# Designing a nanobody against GspM

The target was GspM, a type II secretion system protein from the Burkholderia cepacia complex.

Target sequence, possibly a single domain: QMTEQANEARSLAAAAQGVAPTGIALRDALTSSLSDHGFAAAQVQVVGNGVQIPLKNAAFPAWTQWVDDVRKQFKVQVAEAHATALKEDGQVDLTVVMQPSSANNK

Starting nanobody: QVQLQESGGGLVQAGGSLRLSCAASGSISSFDLLGWYRQAPGKQRELVAVILFGAIDYADSVKGRFTISRDNAKNTVYLQMDSLRPEDTAVYYCNARRFTARGGDYWGQGTQVTVSS

Co-folded model of the target and the binder:
């Protein structure tokens, strides 16, 4: 079993060659990216070739910026998202499904 | 490239209503997120209302007073603002985003809403 850093490096190399990471590699890459963007508590769950990410008490603008960053970096897209506003303005609970863009070439 | 143009802002007395429109230069049906943000002087821009993958949500401060809607045939997003308060005074911005590989993050130039006491 490869380390998280080794898996992240392979995911970045694959994305640079136009190959989207999938499954476990995608999970590991997005876990590291989420931590770097202040979502360190997020638990990325593998679902098929993609992932499901529950986010508690997330700043919505920070989440949208993170999505834009990883879309470019890893060639992934959001397939589904559900947000529930929290009492604090701008804070949401989110469930996000992401998948490799090459698997859904839209 | 999509251009967004807000309209409908202005001066209104507290308790009054305004309807903001955001006209897009192209189809809005492809966007995953359609939203309204506002920025008061000296404050950060904040989310007011959003349609995200078809589901609607609001900032707590505007729930029950503001309603977001869309008209895909007119490529327009609306914000109906009722029971306006002086603290709603801000520049209101429309935003449209795609989260697909195609991408896209488009903003209007904003429309001023001023609520007098």
């Amino acid at each position: 079993q490869m380390t998280e850093q080794a898996n992240e490096a392979r995911s970045l190399a694959a994305a640079a060659q136009g190959v989207a990471p999938t499954g476990i590699a995608l999970r590991d890459a997005l876990t590291s990216s989420l931590s770097d963007h202040g979502f360190a508590a997020a638990q990325v769950q593998v679902v098929g070739n993609g992932v499901q990410i529950p986010l508690k008490n997330a700043a919505f603008p920070a989440w949208t910026q993170w999505v834009d960053d990883v879309r470019k970096q890893f060639k992934v897209q959001v397939a589904e998202a559900h947000a529930t506003a929290l009492k604090e303005d701008g804070q949401v609970d989110l469930t996000v499904v992401m998948q490799p863009s090459s698997a859904n070439n839209k | 490239q999509v251009q967004l143009q807000e309209s409908g802002g202005g001066l209104v007395q507290a308790g009054g209503s305004l309807r903001l429109s955001c006209a897009a230069s192209g189809s809005i049906s492809s966007f995953d997120l359609l939203g309204w943000y506002r920025q008061a002087p000296g404050k950060q821009r904040e989310l007011v209302a959003v349609i995200l993958f078809g589901a609607i949500d609001y900032a707590d401060s505007v729930k029950g007073r503001f309603t977001i809607s869309r008209d895909n045939a007119k490529n327009t997003v609306y914000l109906q603002m009722d029971s306006l308060r002086p603290e709603d005074t801000a520049v209101y911005y429309c935003n449209a985003r795609r989260f697909t590989a195609r991408g896209g993050d488009y903003w209007g130039q904003g429309t001023q809403v001023t609520v007098s006491s």

The site spanned a helical face from Phe60 to Lys72, neighbouring strands including Val78, Ala81 to Ala85 and Val92, and a loop from Leu86 to Asp89. Numbering is sequential along each chain, with no antibody scheme.

Structures and effects alike were computed from predicted interfaces, not measured. Each candidate was made by mutating the best binder so far, called the reference, and was compared with it.

## Tyrosine in place of Arg97

The Tyr97 variant was predicted to bind far less tightly than the reference. Arg97, in CDR3, had rested against target Thr64. With a rigid aromatic ring there, the binder could not be placed reliably.

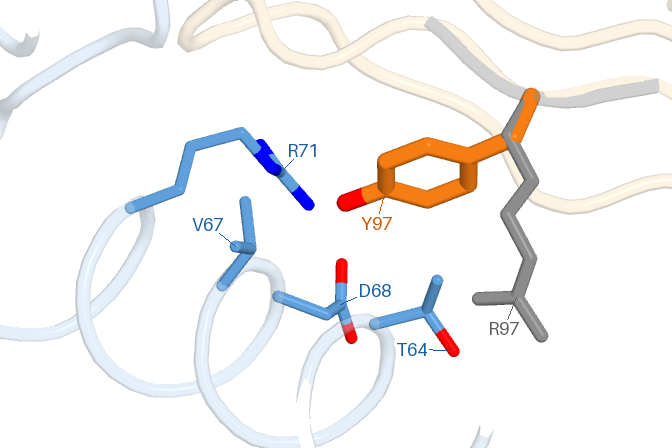
Tyrosine in place of Arg97 on the earlier pose, near target Thr64, Asp68 and Arg71, with the old side chain gray, the new one orange and target residues blue. In every panel, a dashed line is a polar contact in that particular model; only those that persist from model to model count as bonds in the text.

## Leucine in place of Asp57

With Leu57, predicted binding improved greatly, and this candidate became the reference. In CDR2, Asp57 had touched target Thr84 and Ala85 and hydrogen-bonded to the Ala85 backbone. Leucine gave up that bond but packed against Phe60 and Ala85, while binder Phe53 reached target Trp63. This greasy patch probably suited a hydrocarbon better than a carboxylate, which is costly to remove from water.

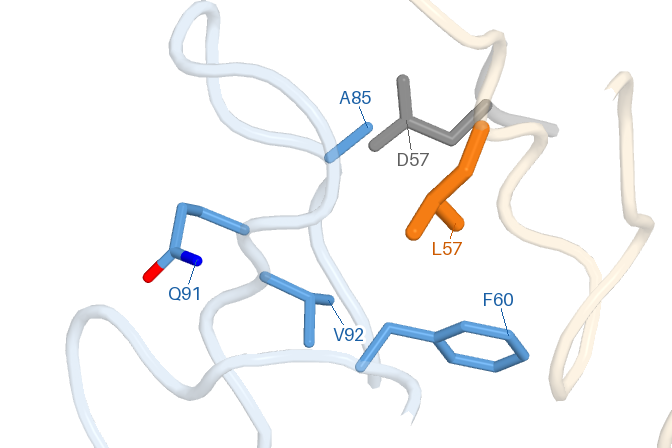
Leucine in place of Asp57, near target Phe60, Ala85 and Val92.

## Alanine in place of Arg97

A binder carrying Ala97 was expected to fall far short of the reference. Arg97 had only grazed target Thr64 and Asp68, and alanine made no stable contact. Such light contacts hardly explained so large a loss.

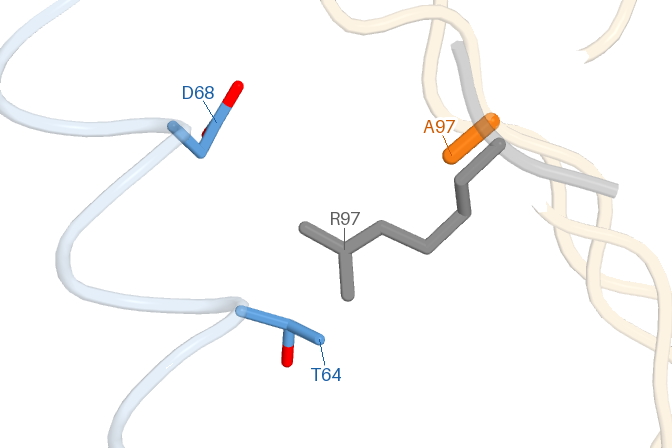
Alanine in place of Arg97, near target Thr64 and Asp68.

## Glutamate in place of Gly103

The Glu103 variant was predicted to bind much more weakly. Gly103, in CDR3, had brushed target Arg71, but an acid there left the pose uncertain despite the nearby opposite charge. The loop may have needed glycine's flexibility or small size.

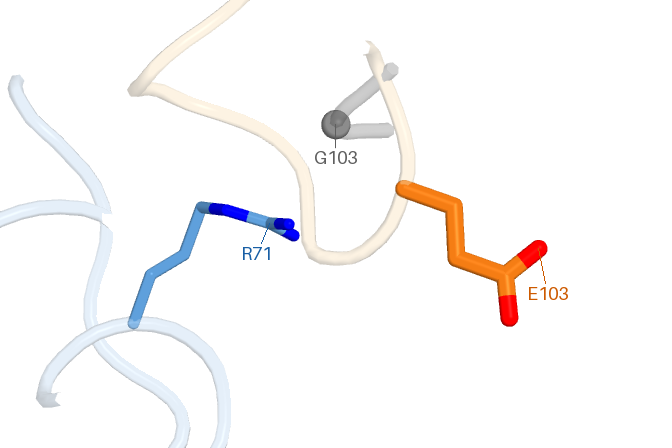
Glutamate in place of Gly103 on the earlier pose, near target Arg71.

## Serine in place of Ala55, asparagine in place of Tyr58

With Ser55 and Asn58 in CDR2, predicted binding improved, and both entered the reference. Ala55 had packed against target Ala83, whereas serine had no stable partner in this model. Tyr58 had grazed target Asp89, and asparagine grazed Ala85. The pose shifted and binder Leu52 regained contact with target Ala81, but neither mutation could be credited alone.

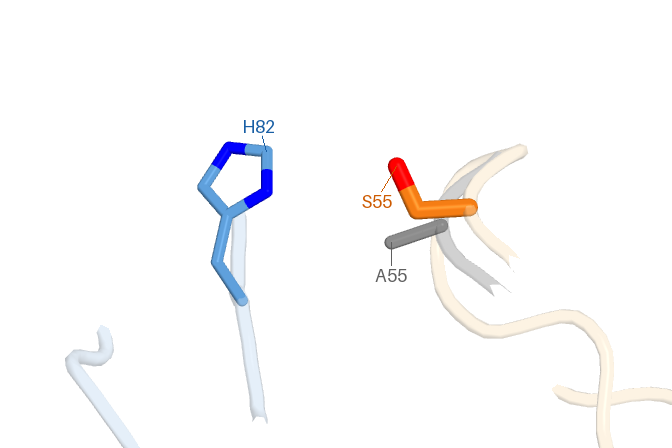
Serine in place of Ala55, near target His82.

## Glycine in place of Thr100, glutamate in place of Arg102

A binder carrying Gly100 and Glu102 was expected to outbind the reference by far, and it became the new reference. Both old CDR3 residues had brushed target Arg71. The Gly100 backbone now hydrogen-bonded to target Asp68, while Glu102 had no stable contact. Binder Asp32 gained a salt bridge with Arg71, and Leu52 and Phe53 packed against target Trp63. Glycine may have let the loop settle, and removing arginine may have eased repulsion from Arg71, but the effects were not separated.

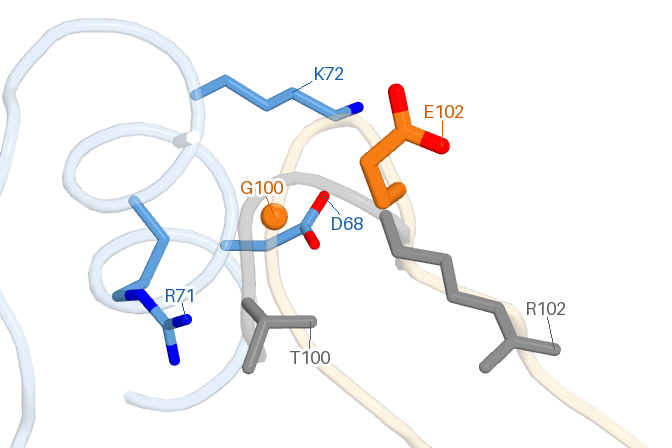
Glycine in place of Thr100 and glutamate in place of Arg102, near target Asp68, Arg71 and Lys72.

## Asparagine in place of Asp32, isoleucine in place of Phe99

The Asn32 and Ile99 variant was predicted to bind far less tightly. In CDR1, neutral asparagine lost the salt bridge to target Arg71. In CDR3, Phe99 had covered target Thr64, Val67 and Asp68, and the smaller isoleucine missed Asp68. A new salt bridge from binder Arg97 to Asp68 evidently did not compensate.

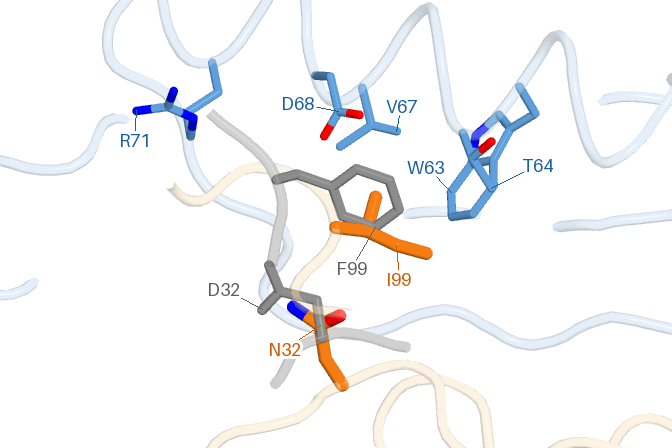
Isoleucine in place of Phe99 and asparagine in place of Asp32, near target Thr64, Val67, Asp68 and Arg71.

## Threonine in place of Ser55, methionine in place of Phe99

With Thr55 and Met99, predicted binding worsened sharply. In the current reference, Ser55 hydrogen-bonded to target His82 and the Ala81 backbone. Threonine did neither, despite its hydroxyl. Methionine reached target Trp63, Val67 and Val78 and made a backbone hydrogen bond with Val78, but the pose shifted and the salt bridge from binder Asp32 disappeared.

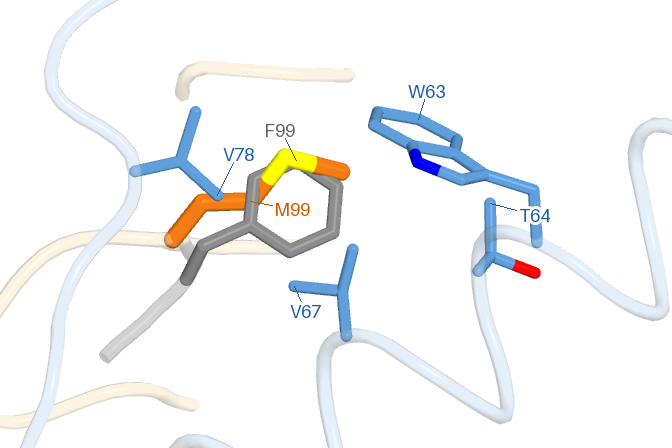
Methionine in place of Phe99, near target Trp63, Val67 and Val78.

## Valine in place of Leu33, aspartate in place of Gly100

A binder carrying Val33 and Asp100 was expected to underperform the reference. Valine kept the CDR1 contact with target Phe60. Aspartate lost glycine's backbone bond to target Asp68, perhaps through charge repulsion, and only grazed Arg71 and Gln77. The shifted pose also lacked the salt bridge from binder Asp32.

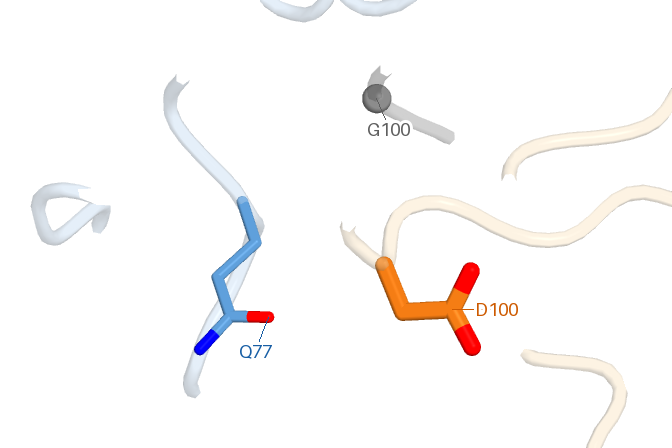
Aspartate in place of Gly100, near target Gln77.

## Threonine in place of Asp32, phenylalanine in place of Asn58

The Thr32 and Phe58 variant was predicted to bind much more weakly. Threonine lost the salt bridge to target Arg71, and phenylalanine, like asparagine, merely brushed target Ala85. Binder Ser55 also lost its hydrogen bonds. The result again suggested that position 32 needed its charge, though that change was not isolated.

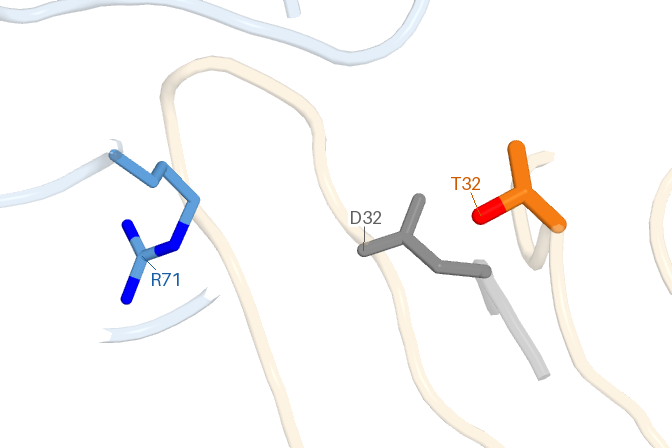
Threonine in place of Asp32, near target Arg71.

## Phenylalanine in place of Leu33, tyrosine in place of Phe99

With Phe33 and Tyr99, predicted binding fell steeply, and no dependable pose emerged. The old residues had packed against target Phe60 and the helix around Val67, respectively. Both replacements were larger, so crowding at either spot was plausible.

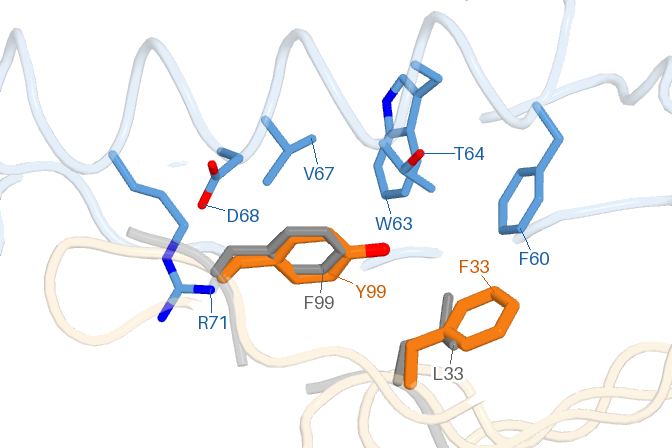
Tyrosine in place of Phe99 and phenylalanine in place of Leu33, near target Phe60, Thr64, Val67 and Asp68.

## Proline in place of Ser55, leucine in place of Phe99

A binder carrying Pro55 and Leu99 was expected to trail far behind the reference. It adopted a different pose, in which proline traded serine's hydrogen bonds for packing against target Val78. Leucine touched target Thr64 and Asp68 but missed Val67, so it did not reproduce the ring's fit.

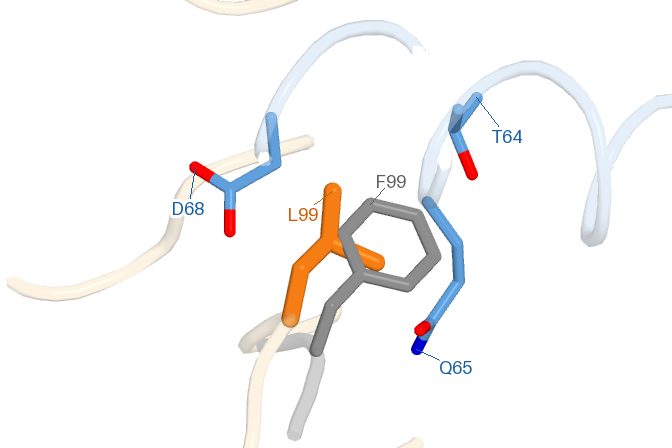
Leucine in place of Phe99, near target Thr64, Gln65 and Asp68.

## Phenylalanine in place of Leu33, isoleucine in place of Phe53

The Phe33 and Ile53 variant was predicted to bind far less tightly, and its placement was uncertain. Phe53, in CDR2, had spanned target Trp63, Val78 and Ala81. Isoleucine may have covered that patch poorly, or Phe33 may have crowded target Phe60.

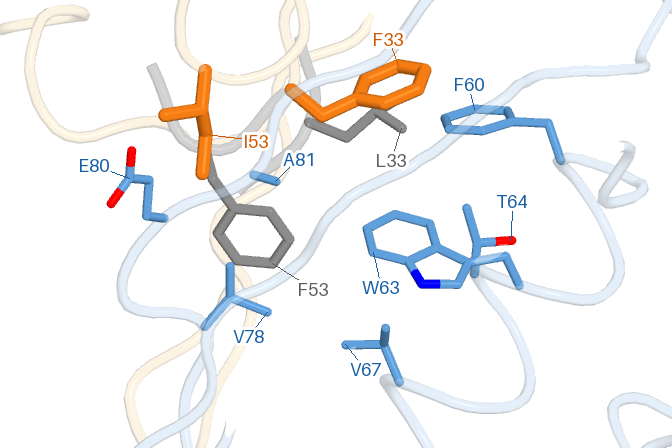
Isoleucine in place of Phe53 and phenylalanine in place of Leu33, near target Phe60, Trp63, Val78 and Ala81.

## Glycine in place of Leu33, arginine in place of Leu52

With Gly33 and Arg52, predicted binding worsened greatly, leaving no reliable pose. Both leucines had packed against target Phe60, and Leu52 also against Trp63 and Ala81. Removing one side chain and putting a charge on the other probably disrupted this hydrophobic cluster.

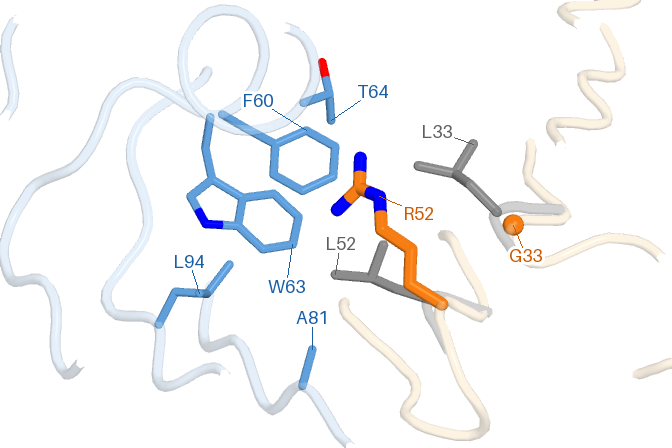
Arginine in place of Leu52 and glycine in place of Leu33 on the earlier pose, near target Phe60, Trp63 and Ala81.

## Glutamate in place of Leu57, asparagine in place of Phe99

A binder carrying Glu57 and Asn99 was expected to fall far below the reference, and it could not be placed with confidence. Leu57 had nestled among target Phe60, Ala83, Thr84, Ala85 and Val92. An acid probably suited that patch poorly, as aspartate had, while asparagine also removed the ring from the target helix.

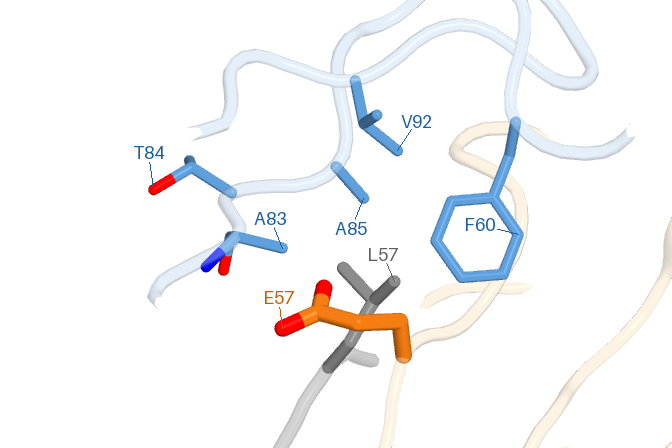
Glutamate in place of Leu57, near target Phe60, Ala83, Ala85 and Val92.

## Leucine in place of Arg97

The Leu97 variant was predicted to bind much more weakly, with an uncertain pose. Arg97 had only brushed target Thr64, Gln65 and Asp68, yet aromatic, small and aliphatic replacements had all fared badly. It may have shaped CDR3 or supplied positive charge near Asp68.

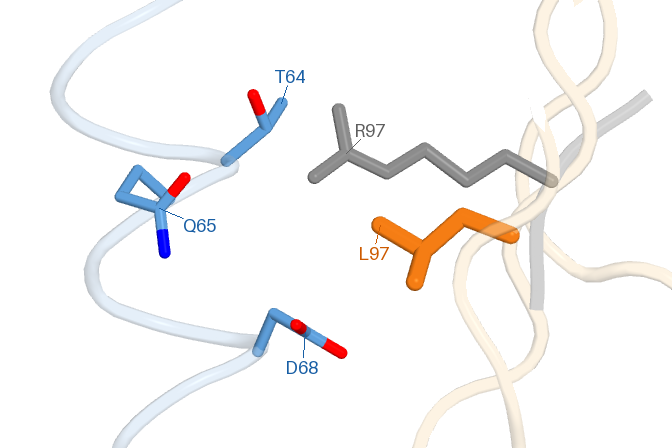
Leucine in place of Arg97, near target Thr64, Gln65 and Asp68.

## Arginine in place of Phe99

With Arg99, predicted binding dropped sharply, and no dependable pose remained. This mutation isolated position 99. A flexible, charged side chain apparently could not replace the ring against target Thr64 and Val67, even with Asp68 nearby.

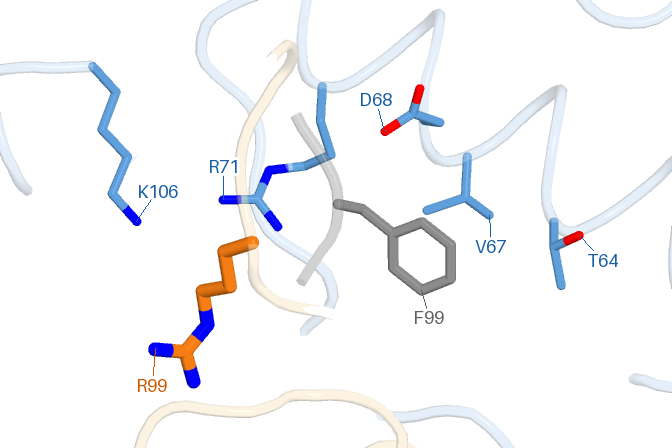
Arginine in place of Phe99 on the earlier pose, near target Thr64, Val67, Asp68 and Arg71.

## What this target wants from a binder

The best design carried Ser55, Leu57, Asn58, Gly100 and Glu102, and was predicted to bind far more tightly than the starting nanobody, with a confidently modelled interface.

Final sequence: QVQLQESGGGLVQAGGSLRLSCAASGSISSFDLLGWYRQAPGKQRELVAVILFGSILNADSVKGRFTISRDNAKNTVYLQMDSLRPEDTAVYYCNARRFGAEGGDYWGQGTQVTVSS

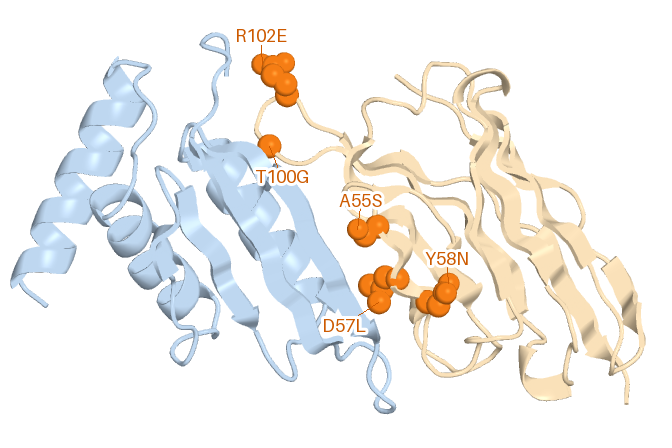
The final complex, with the target pale blue, the binder pale orange and side chains that differ from the start as orange spheres.

The predictions favored a hydrophobic centre: binder Leu33, Leu47, Leu52 and Leu57 around target Phe60, Phe53 over Trp63, Val78 and Ala81, and Phe99 against the helix at Val67. Around it, they favored specific polar partners: binder Asp32 for target Arg71, Ser55 for His82 and the Ala81 backbone, and the Gly100 backbone for Asp68.

They also favored keeping binder Arg97 and Gly103 despite their light contacts. They disfavored charges at binder positions 52, 57 and 99, and resizing Leu33, Phe53 or Phe99. The evidence was clearest for positions 57, 97, 99 and 103, which were each mutated alone; the other preferences were inferred from paired mutations or modelled contacts.